User: The target is the arginine repressor from Bacteroidales.

Target sequence: MRNKDSRLEAIKMVVSAQDISSQEELLRELKKVGFKLTQATLSRDLKQLKVAKATNASGKYVYVLPASPLYRRVSDTHLTASAVHQAGALSVKFSGNLAVVHTLPGHASHIAYDIDNKRFEEILGTLAGDDTIILVLAEGVSSELALRRLAEVIPDIQ

Starting binder: NNEEEGMSEEELAEALEFLAELAQDIQYLEQYLEQNPDDVEAQFEFAMYLMLYEDMMEYMARQ

Backbone model:
Amino acid sequence: MRNKDSRLEAIKMVVSAQDISSQEELLRELKKVGFKLTQATLSRDLKQLKVAKATNASGKYVYVLPASPLYRRVSDTHLTASAVHQAGALSVKFSGNLAVVHTLPGHASHIAYDIDNKRFEEILGTLAGDDTIILVLAEGVSSELALRRLAEVIPDIQ
Amino acid sequence: NNEEEGMSEEELAEALEFLAELAQDIQYLEQYLEQNPDDVEAQFEFAMYLMLYEDMMEYMARQ
């Protein structure tokens, strides 16, 4: 007889044994072992199990359990609570004269608007999607200077 | 990845209810962290809830 405890154990088994990157993928794997559940039920189960995502040694962004060595790395990599609180931004990465800011879903446009309103000479402009902002930096602007300017809008951005 | 039909009305309602509950948890943790910025467990819980929110939104967007 299956119950919630059996379902939770199956989730832990699948997540521990495989590199699972999405809830859709996890639902498929659970179906193979005899568990059919809605996306919402899975999400609630993952919340109860305190499941997180981390980048593994292969470079894949996968679900991890609290017992995993990778679990503490998630805290170090994704935790910018102050920045997320105030601006909805999660991270920034630099490539040449471009900066890529990852945001909460639906937050990219208002954050980009706030950046543009600062009229920073170091930032030529922004392009916002749903959860991603691409910034074009002026020629010769270092990532350190750009990060300092971004921090005026998005405190504690990393 | 539309091997199945999209979300039923019931599944959509469940997803929206979960997102609403999660948004309340996220808002609470935001306010808590303003007063307790060095609480590492709360910081981690906040990040985890944001991850779950993003995963659900991504799933719904693909339906």

All structures and binding effects discussed here are computed estimates, with no experiment to confirm them.

What does Q43V, in the binder's second helix, do?

Model: Predicted affinity is essentially unchanged. The binder's Gln43 rests against Leu79 in a target loop, while the shorter valine finds no lasting partner and the binder shifts position. That contact appears dispensable, and the starting design remains the parent.

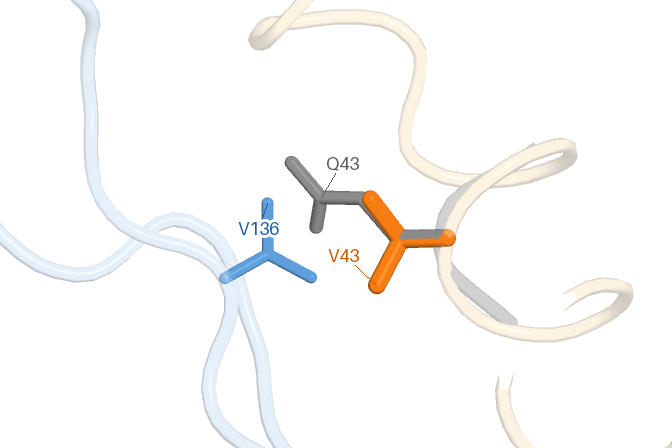
Q43V near target Val136, with the old binder overlaid on the new pose; close-ups show the old side chain in gray, the new in orange and target residues in blue. Here and below, any dashes link polar atoms that lie close in one sampled model; the text counts only contacts that most of the models share.

User: What about D55F+R62Y, in the same helix?

Model: This mutant scores far below the parent and is dropped. The binder's Asp55 lies against target Gln23, forms a salt bridge with Lys53 and hydrogen-bonds to Tyr63, while binder Arg62 pairs with target Glu24. With uncharged aromatic rings in their place, no reliable bound arrangement emerges. Losing the charge pairs is a plausible cause, though this mutant cannot separate the substitutions.

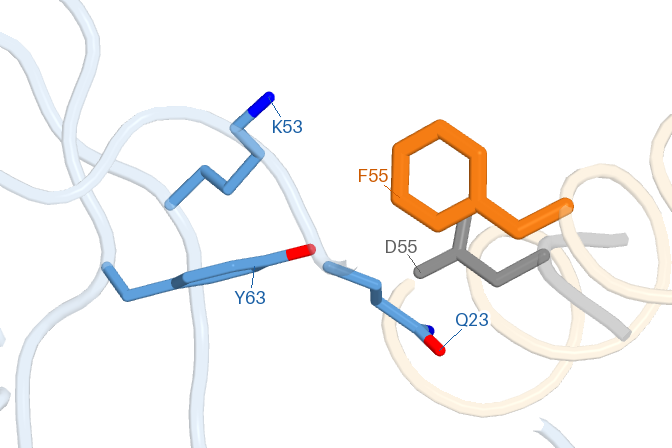
D55F with target Gln23, Lys53 and Tyr63.

User: How does F18H, in the first helix, fare?

Model: It gives a predicted gain and becomes the parent. The binder's Phe18 sits against Ser43 and Arg44 on a target helix. Histidine keeps those contacts, reaches Ala40 and adds a hydrogen bond to Ser43. A ring with polar nitrogens probably suits this polar surface better than a purely hydrocarbon one.

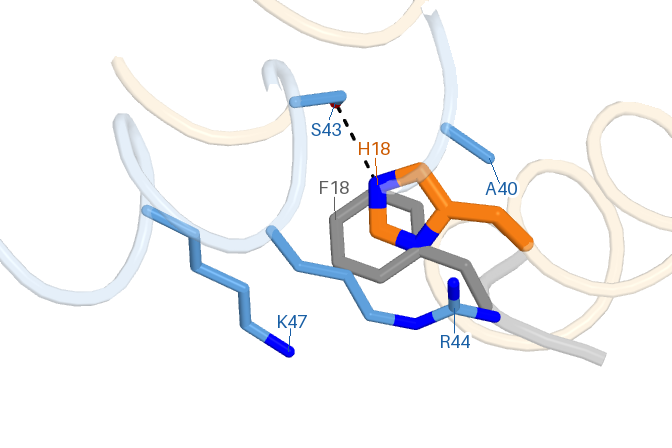
F18H with target Ala40, Ser43, Arg44 and Lys47.

User: And V40A, in the second helix?

Model: The predicted effect is neutral, so the parent stays. The binder's Val40 only grazes target Ser75 and His78, and alanine makes no consistent contact. There seems to be little here to lose by trimming the side chain.

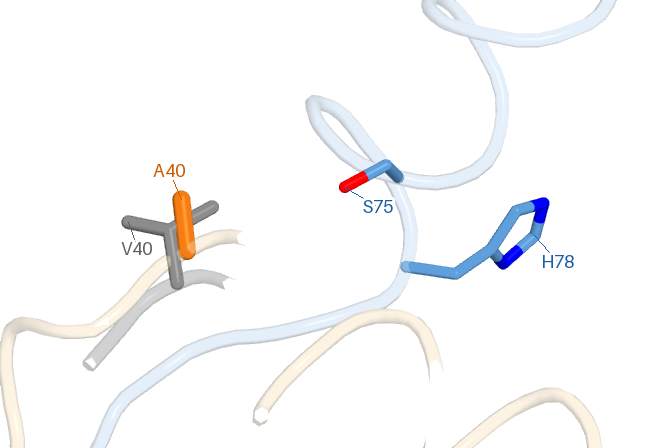
V40A with target Ser75 and His78.

User: What happens with D55F alone?

Model: It is expected to hurt badly and is not kept. Again the binder has no dependable placement, so this substitution is enough to cause a large predicted loss. Phenylalanine can neither balance the charge of target Lys53 nor hydrogen-bond to Tyr63 as aspartate does, and its bulk may also crowd the space beside Gln23.

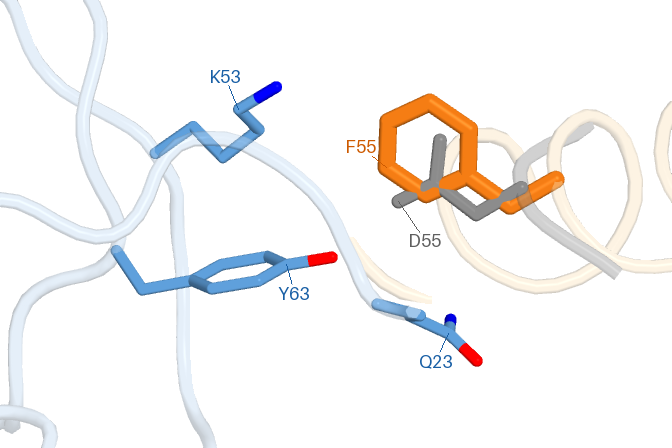
D55F with target Gln23, Lys53 and Tyr63.

User: What does E30Q do in the first helix?

Model: It scores level with the parent, which is retained. Like the binder's Glu30, glutamine hydrogen-bonds to target His107. It also packs against that residue and Val84, while binder Tyr53 picks up target Pro105. The negative charge appears unnecessary, and the added packing brings no evident benefit.

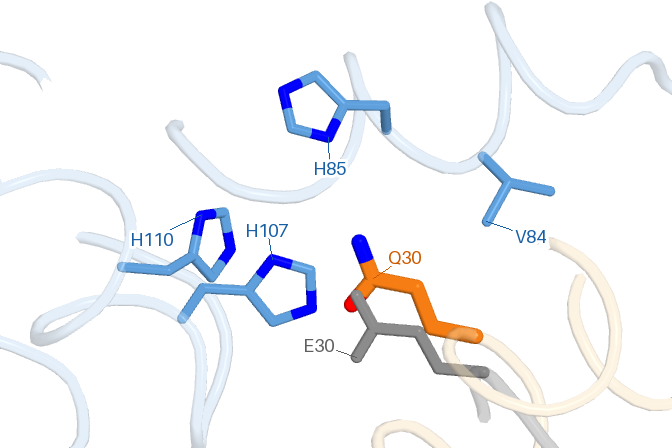
E30Q with target Val84, His85, His107 and His110.

User: And E30D?

Model: Predicted affinity again holds steady, and the parent is unchanged. Aspartate keeps the charge but is a carbon shorter, and it loses the hydrogen bond to target His107 without finding another partner. That suggests the bond itself contributes little.

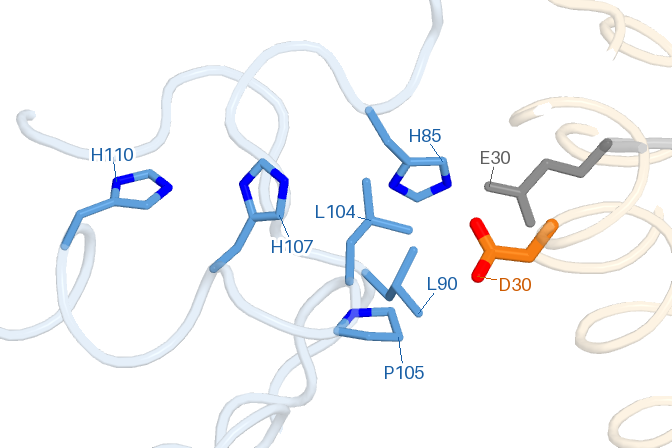
E30D with target His85, Leu90, Leu104, Pro105, His107 and His110.

User: What is the effect of E41K, in the second helix?

Model: The predicted effect is positive, and this mutant becomes the parent. Neither glutamate nor lysine has a stable target contact here. Elsewhere, binder Gln43 gains target His78 and binder His18 loses Ala40. The contacts do not clearly explain the gain, although reducing the binder's considerable negative charge could play a part.

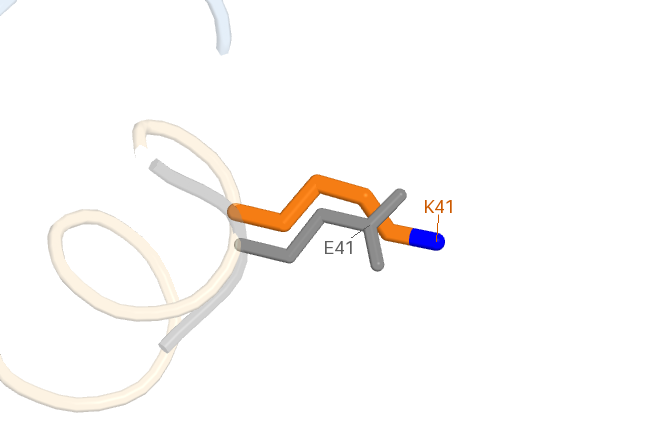
E41K, with no target residue close enough to be drawn.

User: How about Y59F, near the end of that helix?

Model: It makes no appreciable difference to predicted affinity, so the tyrosine stays. Phenylalanine packs against the same target residues as the binder's Tyr59: Glu24, Leu27 and Gln39. The ring seems to do the work, with little need for the hydroxyl.

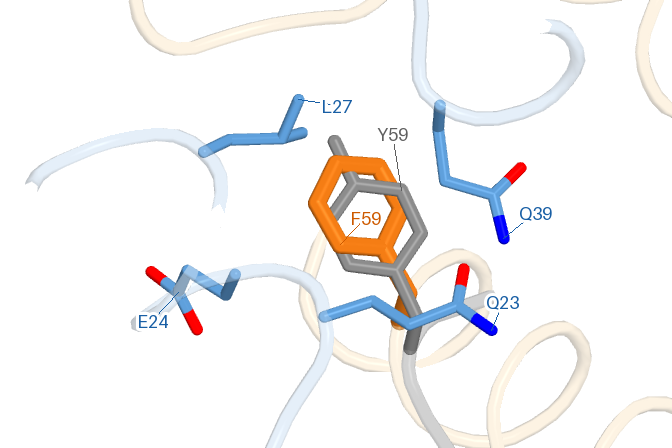
Y59F with target Gln23, Glu24, Leu27 and Gln39.

User: What comes of E21Y+E30L, both in the first helix?

Model: Predicted affinity is lower, and the pair is set aside. The binder's Glu21 forms a salt bridge with target Arg44, whereas tyrosine holds no contact, although binder Glu14 now pairs with that arginine. Leu30 packs against target Val84 and His107, which Glu30 only brushes in this parent. Since position 30 tolerates glutamine and aspartate, the lost Glu21 bridge is the likelier cause, but neither substitution is examined alone.

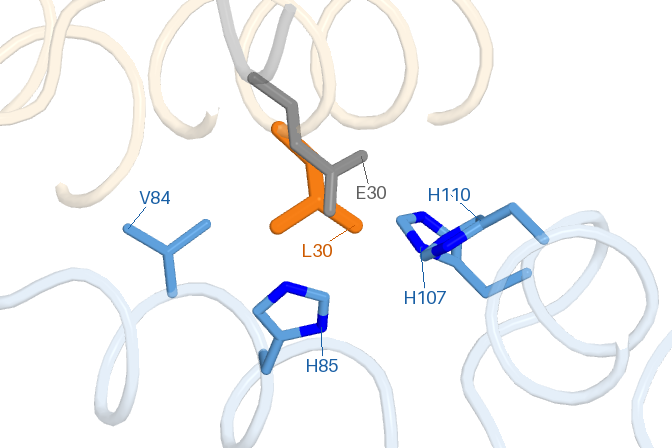
E30L with target Val84, His85, His107 and His110.

User: And A15M+V40L, one in each helix?

Model: The result is a predicted loss, so neither is carried forward. The binder's Met15 packs against target Gln39, which alanine scarcely reaches, but Leu40 gives up the contact that valine makes with target Asp76 in this parent. The binder moves: its His18 regains Ala40, while its Glu11 leaves Thr38 and its Gln43 leaves His78. The larger side chains may disturb the fit, though their separate roles are unclear.

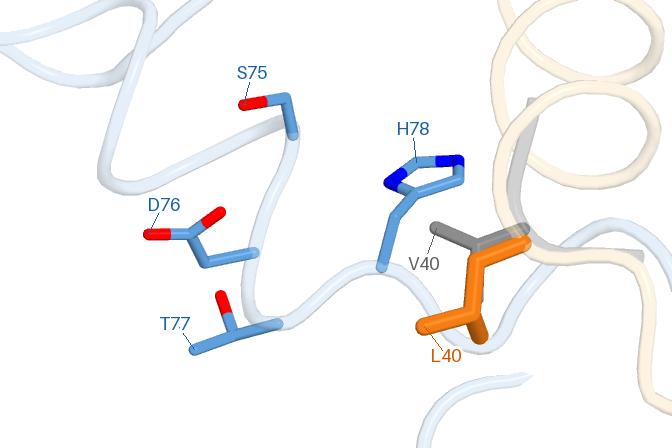
V40L with target Ser75, Asp76, Thr77 and His78.

User: What does M7F+A23L do?

Model: The mutant scores about the same as the parent and does not replace it. Met7, in a binder loop, skims target Gln39, and phenylalanine makes no persistent contact. In the first helix, Leu23 turns alanine's faint touch on target Pro105 into packing, and binder Glu54 gains target Leu90. Extra contacts do not necessarily raise predicted affinity.

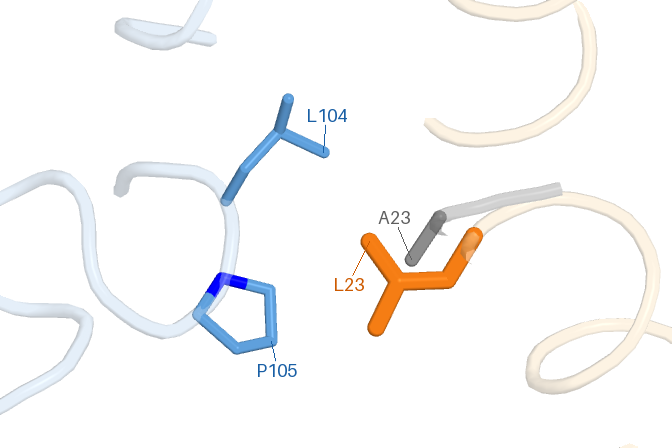
A23L with target Leu104 and Pro105.

User: What about M56S+R62N, in the second helix?

Model: This pair is expected to help greatly and becomes the parent. The binder's Met56 packs against target Gln39 and Ser43, whereas serine hydrogen-bonds to them. Asn62 gives up arginine's salt bridge and only lightly touches target Glu24. A small hydroxyl side chain plausibly matches the polar patch better than a long, greasy one, but the gain can only be assigned to the pair.

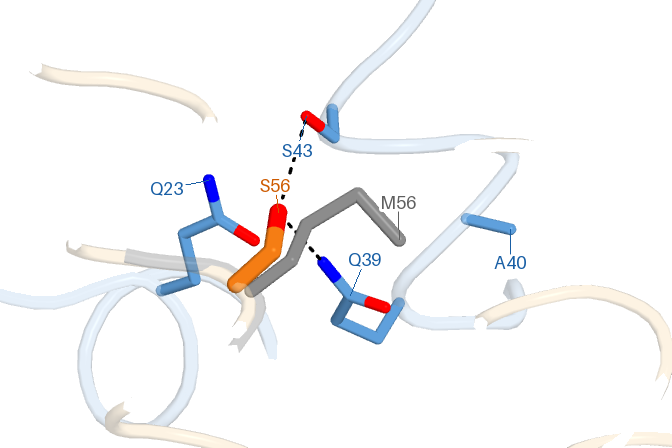
M56S with target Gln23, Gln39, Ala40 and Ser43.

User: How does Y59R fare?

Model: Predicted affinity is much lower, so Tyr59 is retained. Arginine still lies against target Glu24 and Gln39 and even adds a salt bridge to Glu24, but it loses Leu27. Binder Glu11 also loses target Thr38. An exposed charge pair apparently cannot make up for a flat ring covering the hydrophobic leucine.

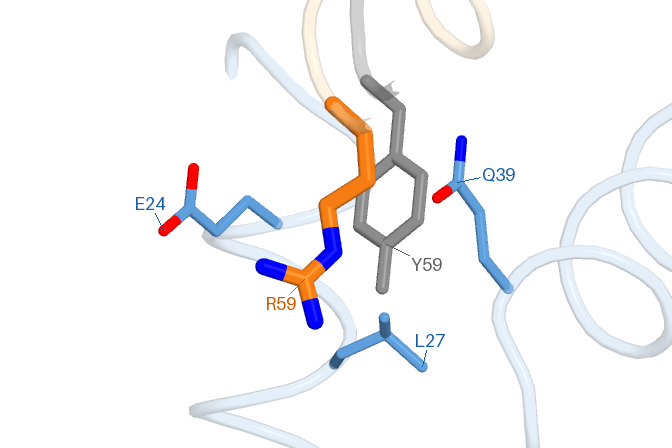
Y59R with target Glu24, Leu27 and Gln39.

User: And E17Y, in the first helix?

Model: There is no real predicted change, and the parent stands. Glutamate and tyrosine alike make only glancing contact with target Arg44. This binder position seems too peripheral for either charge or ring to matter much.

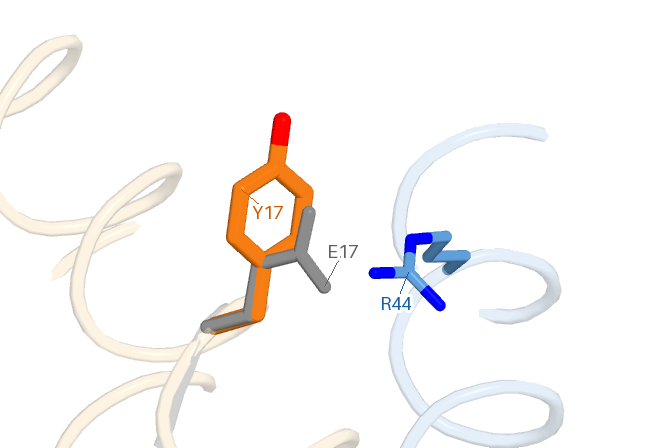
E17Y near target Arg44, with the old binder overlaid on the new pose.

User: What does F44L do in the second helix?

Model: It scores on a par with the parent and is not adopted. The binder's Phe44 spans target Ala52, Tyr71, Val74 and Ser75. Leucine keeps only Val74, while binder Met48 takes up Ala52. A smaller hydrophobic side chain seems sufficient, perhaps because its neighbor compensates.

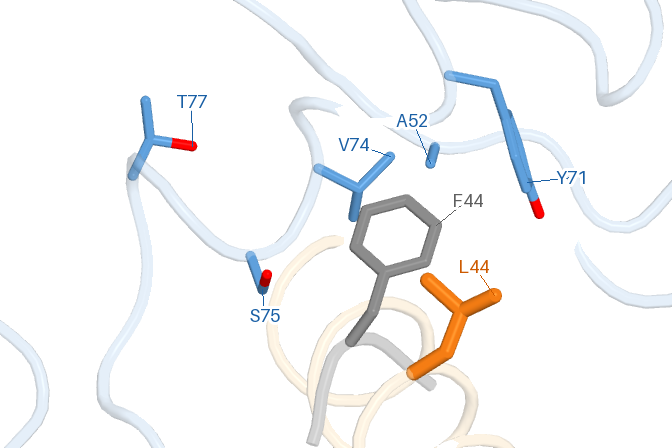
F44L with target Ala52, Tyr71, Val74, Ser75 and Thr77.

User: How about L50K, in the same helix?

Model: It is expected neither to help nor to hurt, so the parent is kept. The binder's Leu50 packs against Ala87 in a target loop, and lysine has no regular partner. The binder shifts, bringing its Phe44 against target His78. The leucine's contact appears replaceable.

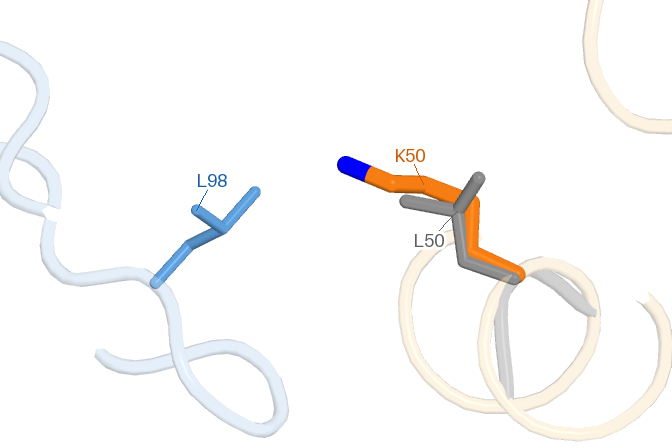
L50K near target Leu98, with the old binder overlaid on the new pose.

User: What happens with Y59T?

Model: The predicted effect is strongly negative, and the mutant is discarded. Threonine keeps target Glu24 and Gln39 but loses Leu27. The binder repositions, with its Met7 meeting Gln39 and its Ser56 hydrogen-bonding to Gln23, yet these do not compensate. Arginine and threonine both miss Leu27 while phenylalanine keeps it, which points to aromatic packing there as the important feature.

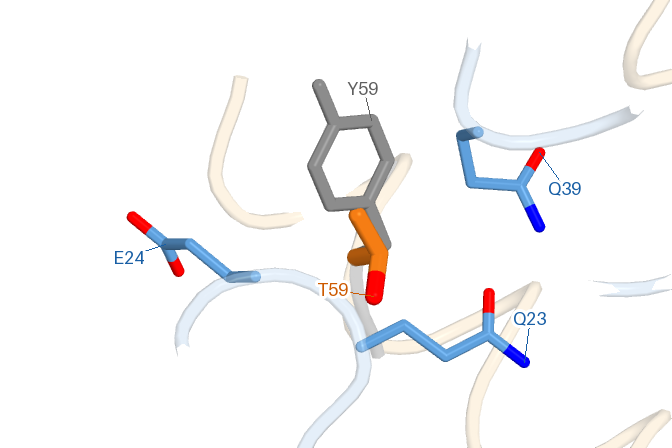
Y59T near target Gln23, Glu24 and Gln39, with the old binder overlaid on the new pose.

User: And Y49Q, in the second helix?

Model: Predicted affinity is about equal, leaving the parent in place. Glutamine lies along target Lys47 as tyrosine does, while binder Met48 gains Lys47 and binder Met51 gains target Val51. This position does not seem to need a ring.

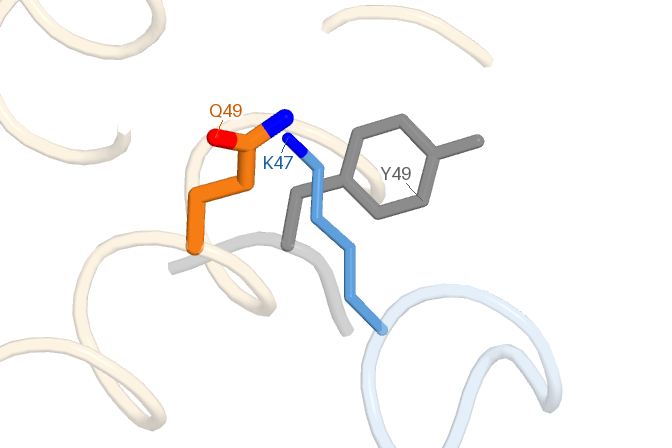
Y49Q with target Lys47.

User: Which design is best overall, and what does this target want from a binder?

Model: The best carries F18H+E41K+M56S+R62N. It scores far above the start and has a confidently modeled interface.

Final binder: NNEEEGMSEEELAEALEHLAELAQDIQYLEQYLEQNPDDVKAQFEFAMYLMLYEDSMEYMANQ

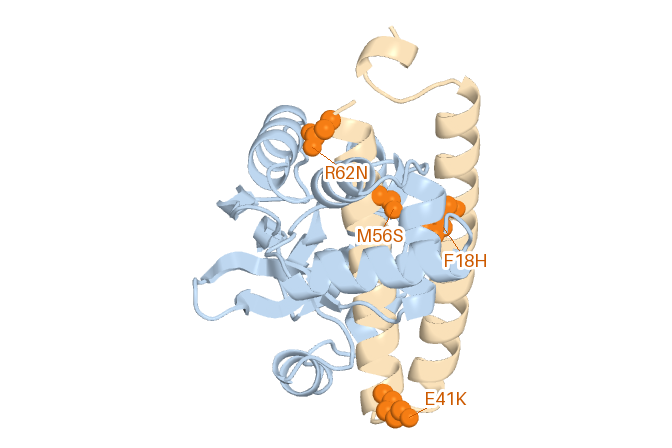
The whole final complex, with the target in pale blue, the binder in pale orange and side chains that differ from the start as orange spheres.

The predictions most clearly favor aspartate at binder position 55, facing target Lys53 and Tyr63, and an aromatic ring at 59, covering target Leu27. Near target Gln39 and Ser43 they favor hydrogen-bonding side chains: histidine at 18 and probably serine at 56, whose gain comes together with Asn62. Lysine is preferred to glutamate at 41, for reasons the contacts leave open.

The binder's acidic Glu14 and Glu21 meet target Arg44, and its Asp25 meets Lys47. Its hydrophobic Phe44, Met48, Met51 and Leu52 cover the target from Leu46 to Lys53 and around Val74. Most of these are never varied, so their importance is inferred from contacts. Binder positions 17, 30, 43, 44, 49 and 50 tolerate the single substitutions tried.

The predictions argue against phenylalanine at 55 and against trading the ring at 59 for a charged or small side chain. More tentatively, they disfavor removing the acid at 21 or enlarging positions 15 and 40 together.